# Engineering a nanobody against a Ralstonia LuxR-type protein

The target is an HTH luxR-type domain-containing protein from Ralstonia.

Target sequence: MLAERSPLAQLQERLAPHESRVLHLLLTEAAEKQIAEQLGLAISTTHSYITNVYRKFGVRGRAGLMSLWLKEMQNR

Starting nanobody, numbered sequentially along the chain: QVQLVETGGGLVQPGGSLRLSCTASGFTVSKYIMTWYRQAPGKQRELVAVIFSYGDPTNYTDSVRGRFTISRDNTKNMVYLQMNSLKPEDTAVYYCNVAFGESWGQGTQVTVSS

Backbone model:
Amino acid sequence: MLAERSPLAQLQERLAPHESRVLHLLLTEAAEKQIAEQLGLAISTTHSYITNVYRKFGVRGRAGLMSLWLKEMQNR
Amino acid sequence: QVQLVETGGGLVQPGGSLRLSCTASGFTVSKYIMTWYRQAPGKQRELVAVIFSYGDPTNYTDSVRGRFTISRDNTKNMVYLQMNSLKPEDTAVYYCNVAFGESWGQGTQVTVSS
């Protein structure tokens, strides 16, 4: 019952495609401007997607997101 | 009901190759970050490889980079781990999962013996 019990796993079905791409790039330590360039988006649009990713994951910023990811890598 | 079944493990000599398969049912793998983990006896389960949704970027733990390749076939709802240049240190039970998933399958045993 993987996705049914884990809120973080289940939220992945609700990420928009560009939010999923932003999530990947945030985890590679790319700067916000680099993310915008790689996705072909305006910086303000990119910022909105980044903010939505943080909100959906319940974190305040990249440090919080990286903390969740590091726990996934180490505490599985 | 969500289910992940790992297959393709076995006994190989050092330097050999294996391809592991992960068959998913009850969800669409292309929407998820899919992962391979491994657990050697007496050790914690560790991440081996990840494949991100949309665009399929991949990443690997340092000890397997250049030797292992994660991939997926969205039409068959499957994830693969191609393991080349296998070393005794790769001996473990291998598991696939969705990122942040809390339930684990039985895994598939890979044994690399000299």
């Amino acid at each position: 019952m993987l996705a049914e019990r884990s809120p973080l796993a289940q939220l992945q079905e609700r990420l928009a495609p560009h939010e999923s791409r932003v999530l990947h790039l945030l985890l590679t330590e790319a700067a916000e401007k680099q993310i915008a360039e790689q996705l072909g988006l305006a910086i303000s649009t990119t910022h909105s997607y980044i903010t939505n990713v943080y909100r959906k994951f319940g974190v305040r910023g990249r440090a919080g997101l990286m903390s969740l990811w590091l726990k996934e890598m180490q505490n599985r | 009901q969500v289910q992940l079944v790992e297959t393709g493990g076995g006994l190989v000599q050092p330097g050999g190759s294996l391809r592991l398969s992960c068959t998913a049912s009850g969800f669409t793998v292309s929407k998820y970050i899919m992962t391979w983990y491994r657990q050697a006896p007496g050790k914690q389960r560790e991440l081996v490889a990840v494949i991100f949704s949309y665009g399929d970027p991949t990443n690997y733990t340092d000890s397997v980079r250049g030797r292992f390749t994660i991939s997926r076939d969205n039409t068959k709802n499957m994830v693969y781990l191609q393991m080349n240049s296998l070393k005794p240190e790769d001996t473990a039970v291998y598991y696939c999962n969705v990122a942040f998933g809390e339930s684990w399958g039985q895994g598939t045993q890979v044994t690399v013996s000299s």

All structures and effects on binding described here are computed rather than measured.

## Step 1: A99→N

The nanobody's A99, in CDR3, hydrogen-bonds through its backbone to target Q12. Replacing it with asparagine makes predicted affinity fall sharply. The variant cannot be placed reliably on the target, perhaps because a larger, polar side chain crowds this close backbone approach.

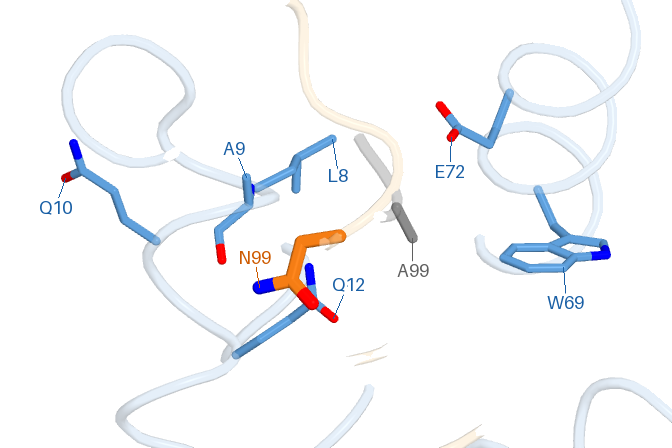
A99→N overlaid on the baseline pose near target Q12, W69 and E72, with the old side chain gray, the new one orange and target residues blue. Only one of the repeated predictions is pictured each time, with dashes for its possible hydrogen bonds; the text goes by what most predictions agree on, which may be fewer bonds.

## Step 2: Y32→H + S53→P + D56→N

In CDR1, Y32 lies against target Q12 and E13 and hydrogen-bonds to E13. In CDR2, S53 grazes target S20, while D56 has no lasting partner. The combination is predicted to bind worse. Its binding geometry is uncertain, and no single change can be blamed.

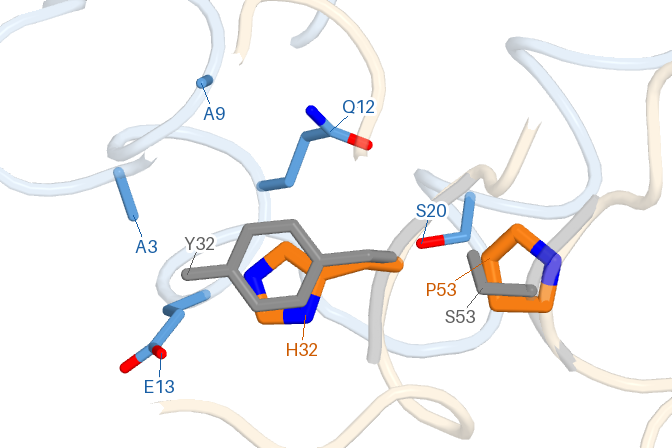
Y32→H and S53→P overlaid on the baseline pose near target Q12, E13 and S20.

## Step 3: G101→P

G101 in CDR3 makes a backbone hydrogen bond to target R76. Proline here brings a large predicted loss. No dependable complex emerges; proline restricts backbone angles, so the loop may lose a shape that glycine allows.

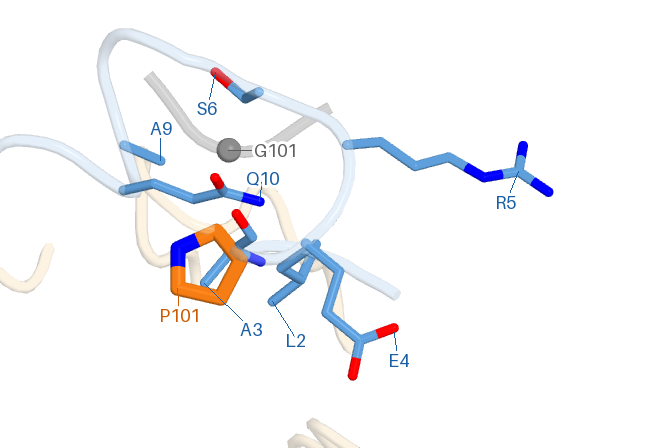
G101→P overlaid on the baseline pose near target R5, S6 and A9.

## Step 4: E102→R

The neighboring E102 rests against target S6. With its charge reversed, the nanobody is predicted to bind much worse. The pose is unresolved, though repulsion from the nearby target R5 is one possible cause.

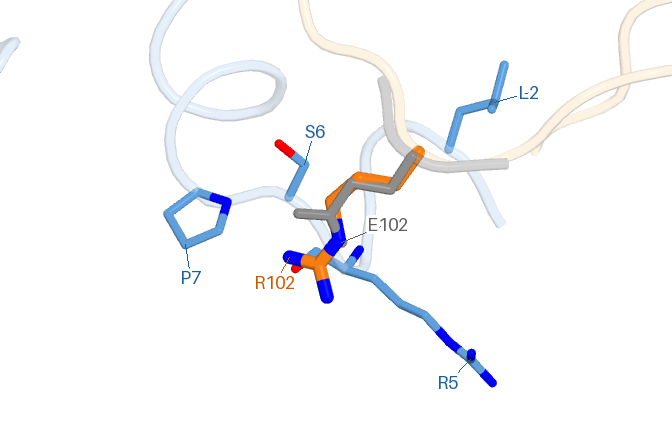
E102→R overlaid on the baseline pose near target R5, S6 and P7.

## Step 5: P57→Y

The nanobody's P57, in CDR2, sits against H24 on a target helix. Predicted affinity falls steeply when tyrosine takes its place. With no trustworthy pose to inspect, we can only infer that the compact, rigid proline fits where a bulky aromatic does not.

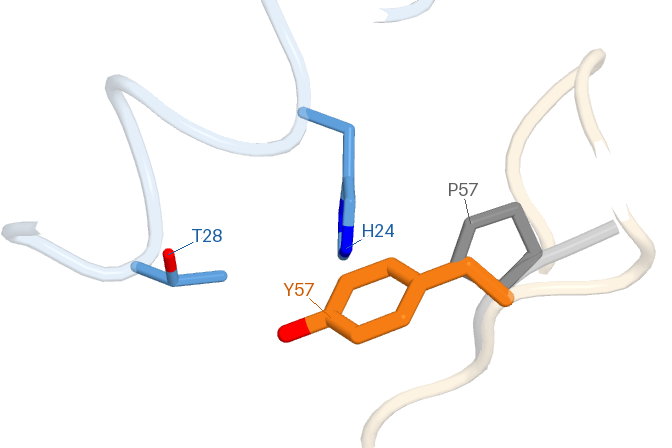
P57→Y overlaid on the baseline pose near target H24 and T28.

## Step 6: F100→L

F100 in CDR3 nestles among target L8, A9, F57, L68, W69 and E72, with backbone hydrogen bonds to S6 and E72. Leucine produces a large predicted loss, and the docking becomes uncertain. Although hydrophobic, it probably lacks the size and flat surface needed to fill this pocket.

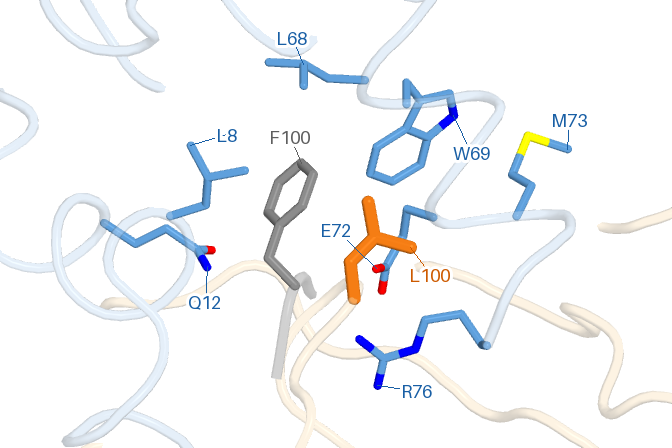
F100→L overlaid on the baseline pose near target L8, L68, W69 and E72.

## Step 7: F27→Y + Y32→H + G55→D

In CDR1, F27 only brushes target E13, while Y32 contacts Q12 and hydrogen-bonds to E13. G55 in CDR2 makes no consistent contact. Together the changes raise predicted affinity, and this variant becomes the baseline.

Y27 now meets target R5 and A9. H32 stays against Q12 and E13 but trades the E13 hydrogen bond for one to the A9 backbone, and D55 forms a salt bridge with target R21. Nanobody V2 and G26 also engage R5, while F100 loses touch with target A9 and F57. The new charge pair plausibly helps, but this step cannot separate the contributions.

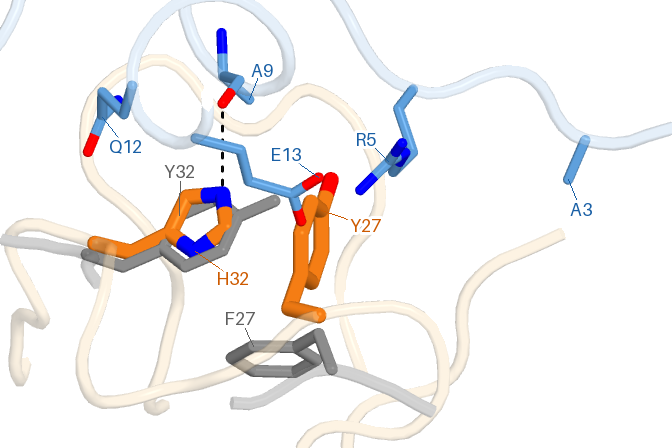
F27→Y and Y32→H near target R5, A9, Q12 and E13.

## Step 8: S53→P

S53 in CDR2, with its faint contact to target S20, is now changed alone. The result is a predicted gain, and P53 joins the baseline.

Proline touches S20 just as lightly, and nanobody Y27 loses target A9, so the contacts do not explain the gain. Proline may stiffen CDR2 in a useful shape. Both H32 and P53 have now appeared in improved designs, casting suspicion on D56→N in step 2, although the backgrounds differ.

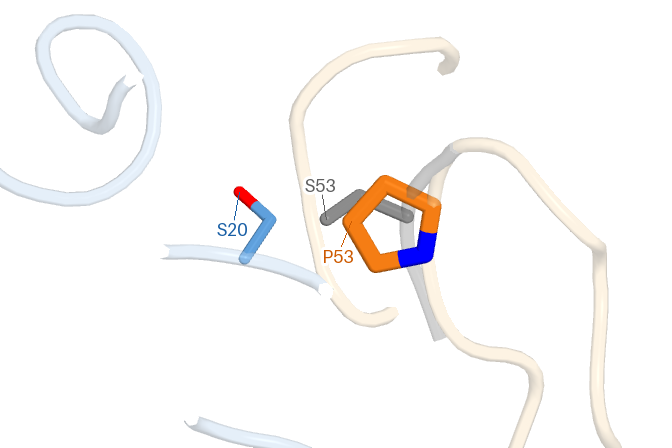
S53→P beside target S20.

## Step 9: Y27→K + T28→N + I33→F

These changes all lie in CDR1, where Y27 leans on target R5 and the backbones of T28 and I33 hydrogen-bond to target E13 and Q12, respectively. The variant is predicted to bind far worse and has no reliable placement. Lysine might repel R5, or phenylalanine might crowd the interface, but their effects are mixed together.

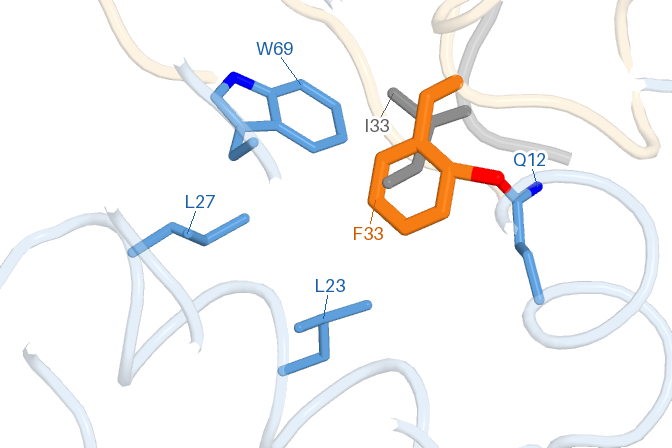
I33→F overlaid among target Q12, L23, L27 and W69.

## Step 10: I33→F

Here only I33, with its backbone bond to target Q12, is replaced. Predicted affinity again falls sharply, so this change could by itself account for step 9.

F33 keeps the bond and reaches target L23 and W69, and nanobody V2, Y27 and A99 also gain contacts. However, nanobody F52 loses target L27 and W69. The added ring appears to displace a more valuable one.

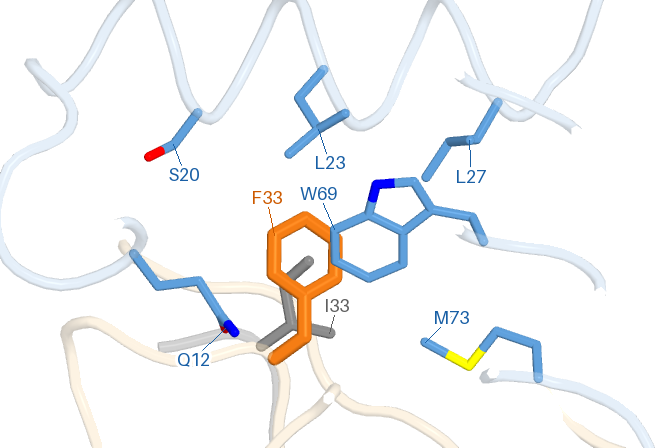
I33→F near target Q12, L23, L27 and W69.

## Step 11: F100→W

In the baseline, F100 contacts target L8, L68, W69 and E72. The tryptophan variant is predicted to bind better and is carried forward.

W100 retains those contacts and the backbone bonds to S6 and E72. It also reaches target Q12, restores contact with target F57 and hydrogen-bonds to the L68 backbone. The order of leucine, phenylalanine and tryptophan suggests that the pocket rewards a large aromatic, with the indole NH offering a donor that the others lack.

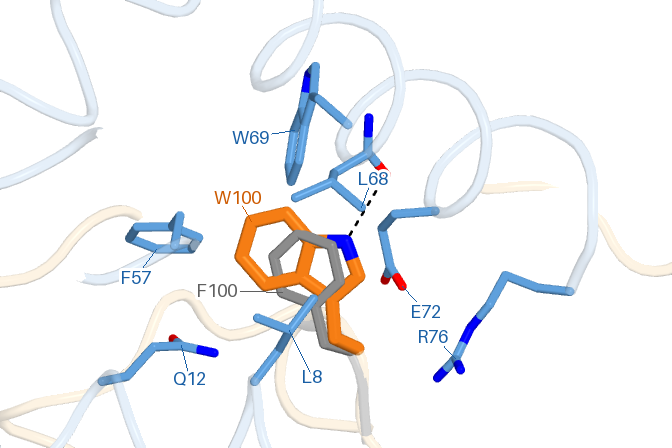
W100 and the phenylalanine it replaces (F100→W) among target L8, Q12, F57, L68 and W69.

## Step 12: Y27→N + T28→Y + A99→H

Nanobody Y27 contacts target R5, while T28 and A99 make backbone bonds to target E13 and Q12. Changing all three gives a large predicted loss, with no well-defined complex. Histidine at 99 may crowd the site, as proposed for asparagine, but the CDR1 changes could also be responsible.

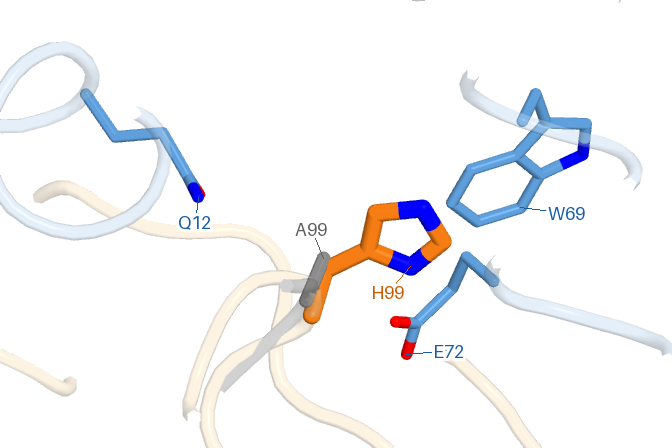
A99→H overlaid on the baseline pose near target Q12, W69 and E72.

## Step 13: T35→H

T35, at the end of CDR1, makes only glancing contact with target E72. With histidine, the nanobody is predicted to bind far worse. H35 gains contact with target W69, which does not explain the loss; the ring may be too bulky for this position.

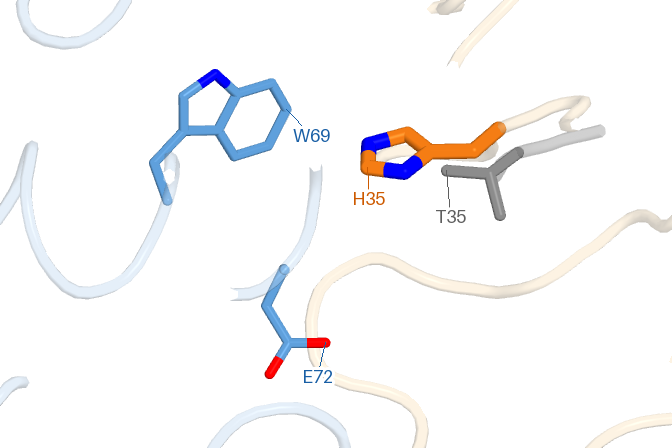
T35→H beside target W69 and E72.

## Step 14: H32→T + P57→S + N97→D

Nanobody H32 lies against target Q12 and E13, P57 meets target H24, and N97 in CDR3 skims target R76. Predicted affinity falls a long way, and the binding mode is unclear. Removing the histidine and proline rings may cost surface contact, but no change is isolated.

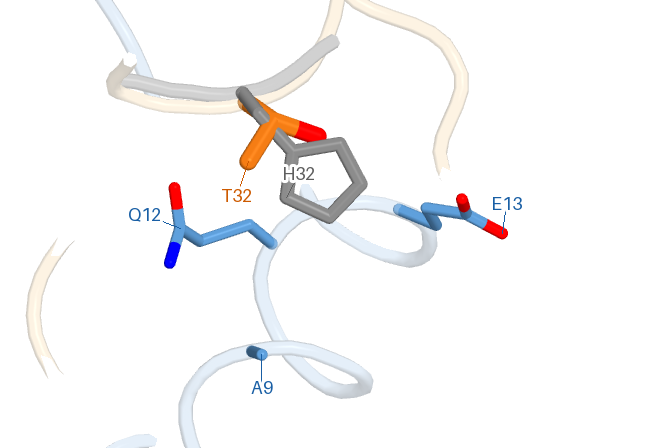
H32→T overlaid on the baseline pose near target A9, Q12 and E13.

## Step 15: D55→Q

D55 in CDR2 forms the salt bridge with target R21. Neutral glutamine brings a heavy predicted loss. Q55, like the original glycine, finds no stable partner on the target. This suggests that the negative charge matters and that D55 contributed to the gain in step 7.

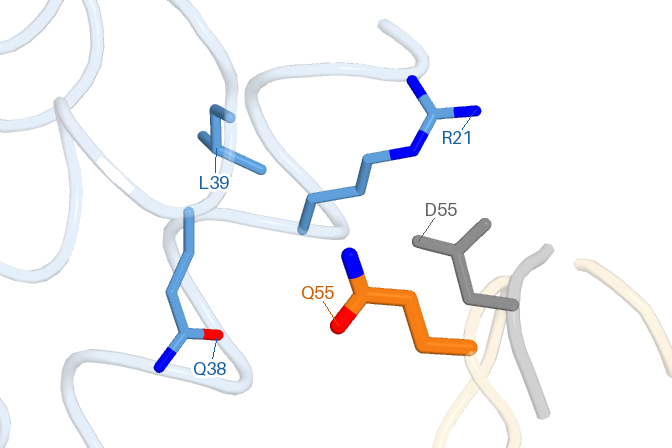
D55→Q near target R21, Q38 and L39.

## Step 16: F52→R

F52 in CDR2 covers target H24, L27 and W69. The arginine variant is predicted to bind much worse.

R52 gives up that packing for a hydrogen bond to the L27 backbone. Nanobody K31, I33 and P53 gain contacts, but I33 loses its bond to target Q12, Y54 leaves target P17, and the D55 salt bridge breaks. A charged side chain seems to suit this largely hydrophobic patch poorly and to shift its neighbors.

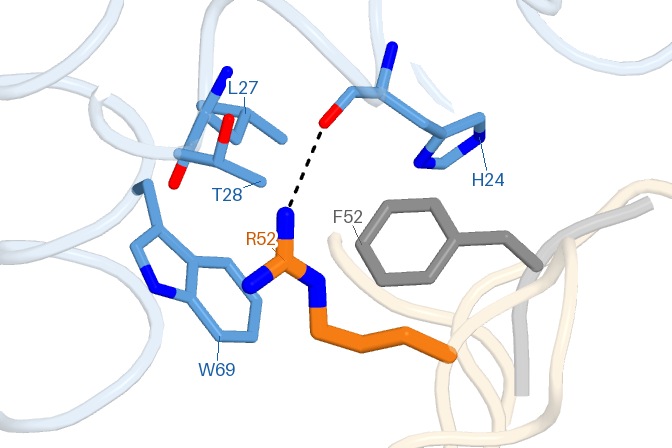
F52→R near target H24, L27 and W69.

## Step 17: H32→R

H32 in CDR1 rests against target Q12 and E13. On substitution with arginine, predicted affinity drops markedly.

R32 keeps these contacts, forms a salt bridge with E13 and hydrogen-bonds to the target A9 backbone. Meanwhile, nanobody T28 loses its bond to E13, and framework Y37 loses its bond to the target E72 backbone. The long side chain may disturb the fit more than its charge pair repays.

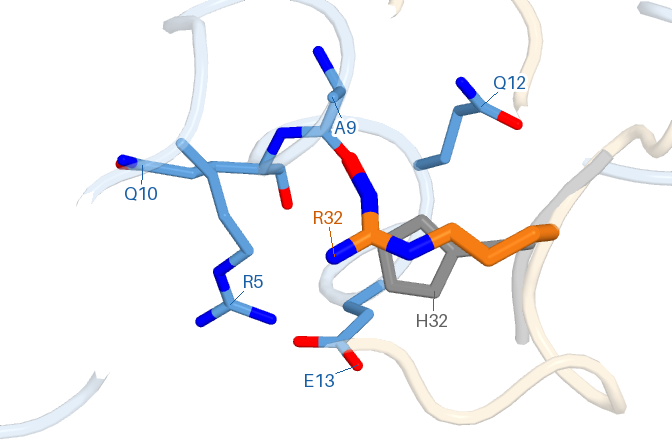
H32→R near target A9, Q12 and E13.

## Step 18: K31→N + F52→W + V98→I

K31 in CDR1 contacts target E13, F52 covers target H24, L27 and W69, and V98 in CDR3 lightly touches target A9, E72 and R76. The outcome is a large predicted loss, without a credible docked structure. Losing a positive charge near E13 or adding bulk at 52 or 98 could each contribute.

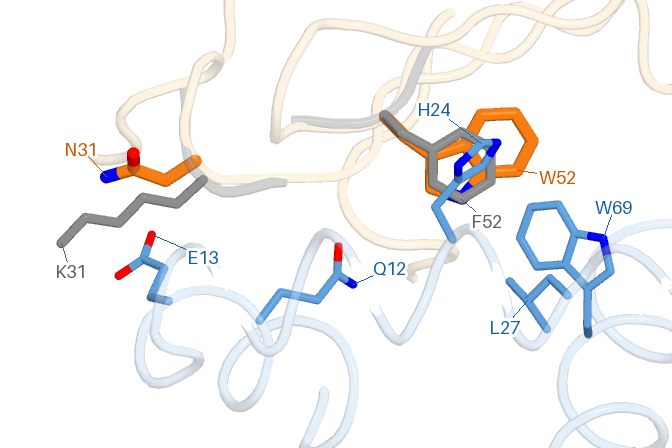
F52→W and K31→N overlaid on the baseline pose near target E13, H24, L27 and W69.

## The final design

The best design is the baseline from step 11, carrying F27→Y + Y32→H + S53→P + G55→D + F100→W. It is predicted to bind far better than the starting nanobody, and its interface is modelled with confidence.

Final sequence: QVQLVETGGGLVQPGGSLRLSCTASGYTVSKHIMTWYRQAPGKQRELVAVIFPYDDPTNYTDSVRGRFTISRDNTKNMVYLQMNSLKPEDTAVYYCNVAWGESWGQGTQVTVSS

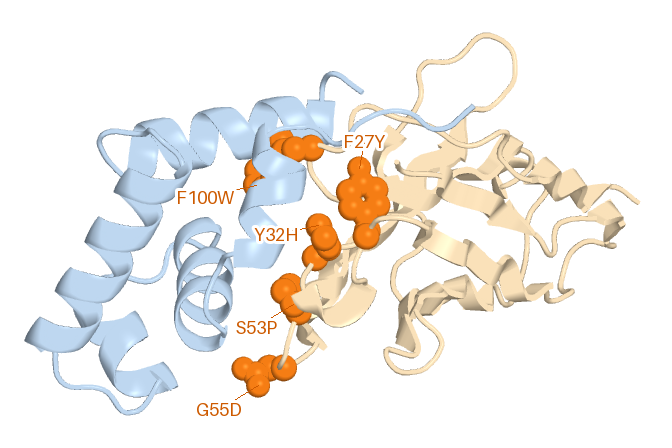
The final complex, with the target pale blue, the nanobody pale orange and side chains that differ from the start shown as orange spheres.

## What this target wants from a binder

The predictions favor a large aromatic at nanobody position 100, with tryptophan the best of those tried, in the pocket lined by target L8, F57, L68 and W69. In CDR2, they favor phenylalanine at 52 over target H24, L27 and W69, aspartate at 55 opposite target R21, and proline at 53 and 57. Y27 and H32 meet target R5 and Q12/E13, although their individual benefits are not established.

Backbone hydrogen bonds from nanobody T28, I33, A99, W100 and G101 run through the interface, supported by framework Y37, L47 and W104 against target E72, M73 and R76. The predictions argue against extra bulk at nanobody positions 33, 35, 57 and 99, proline at 101, and arginine at 32, 52 or 102. They generally favor changes that preserve the existing fit, since even a new salt bridge or aromatic contact can accompany a predicted loss when established contacts give way.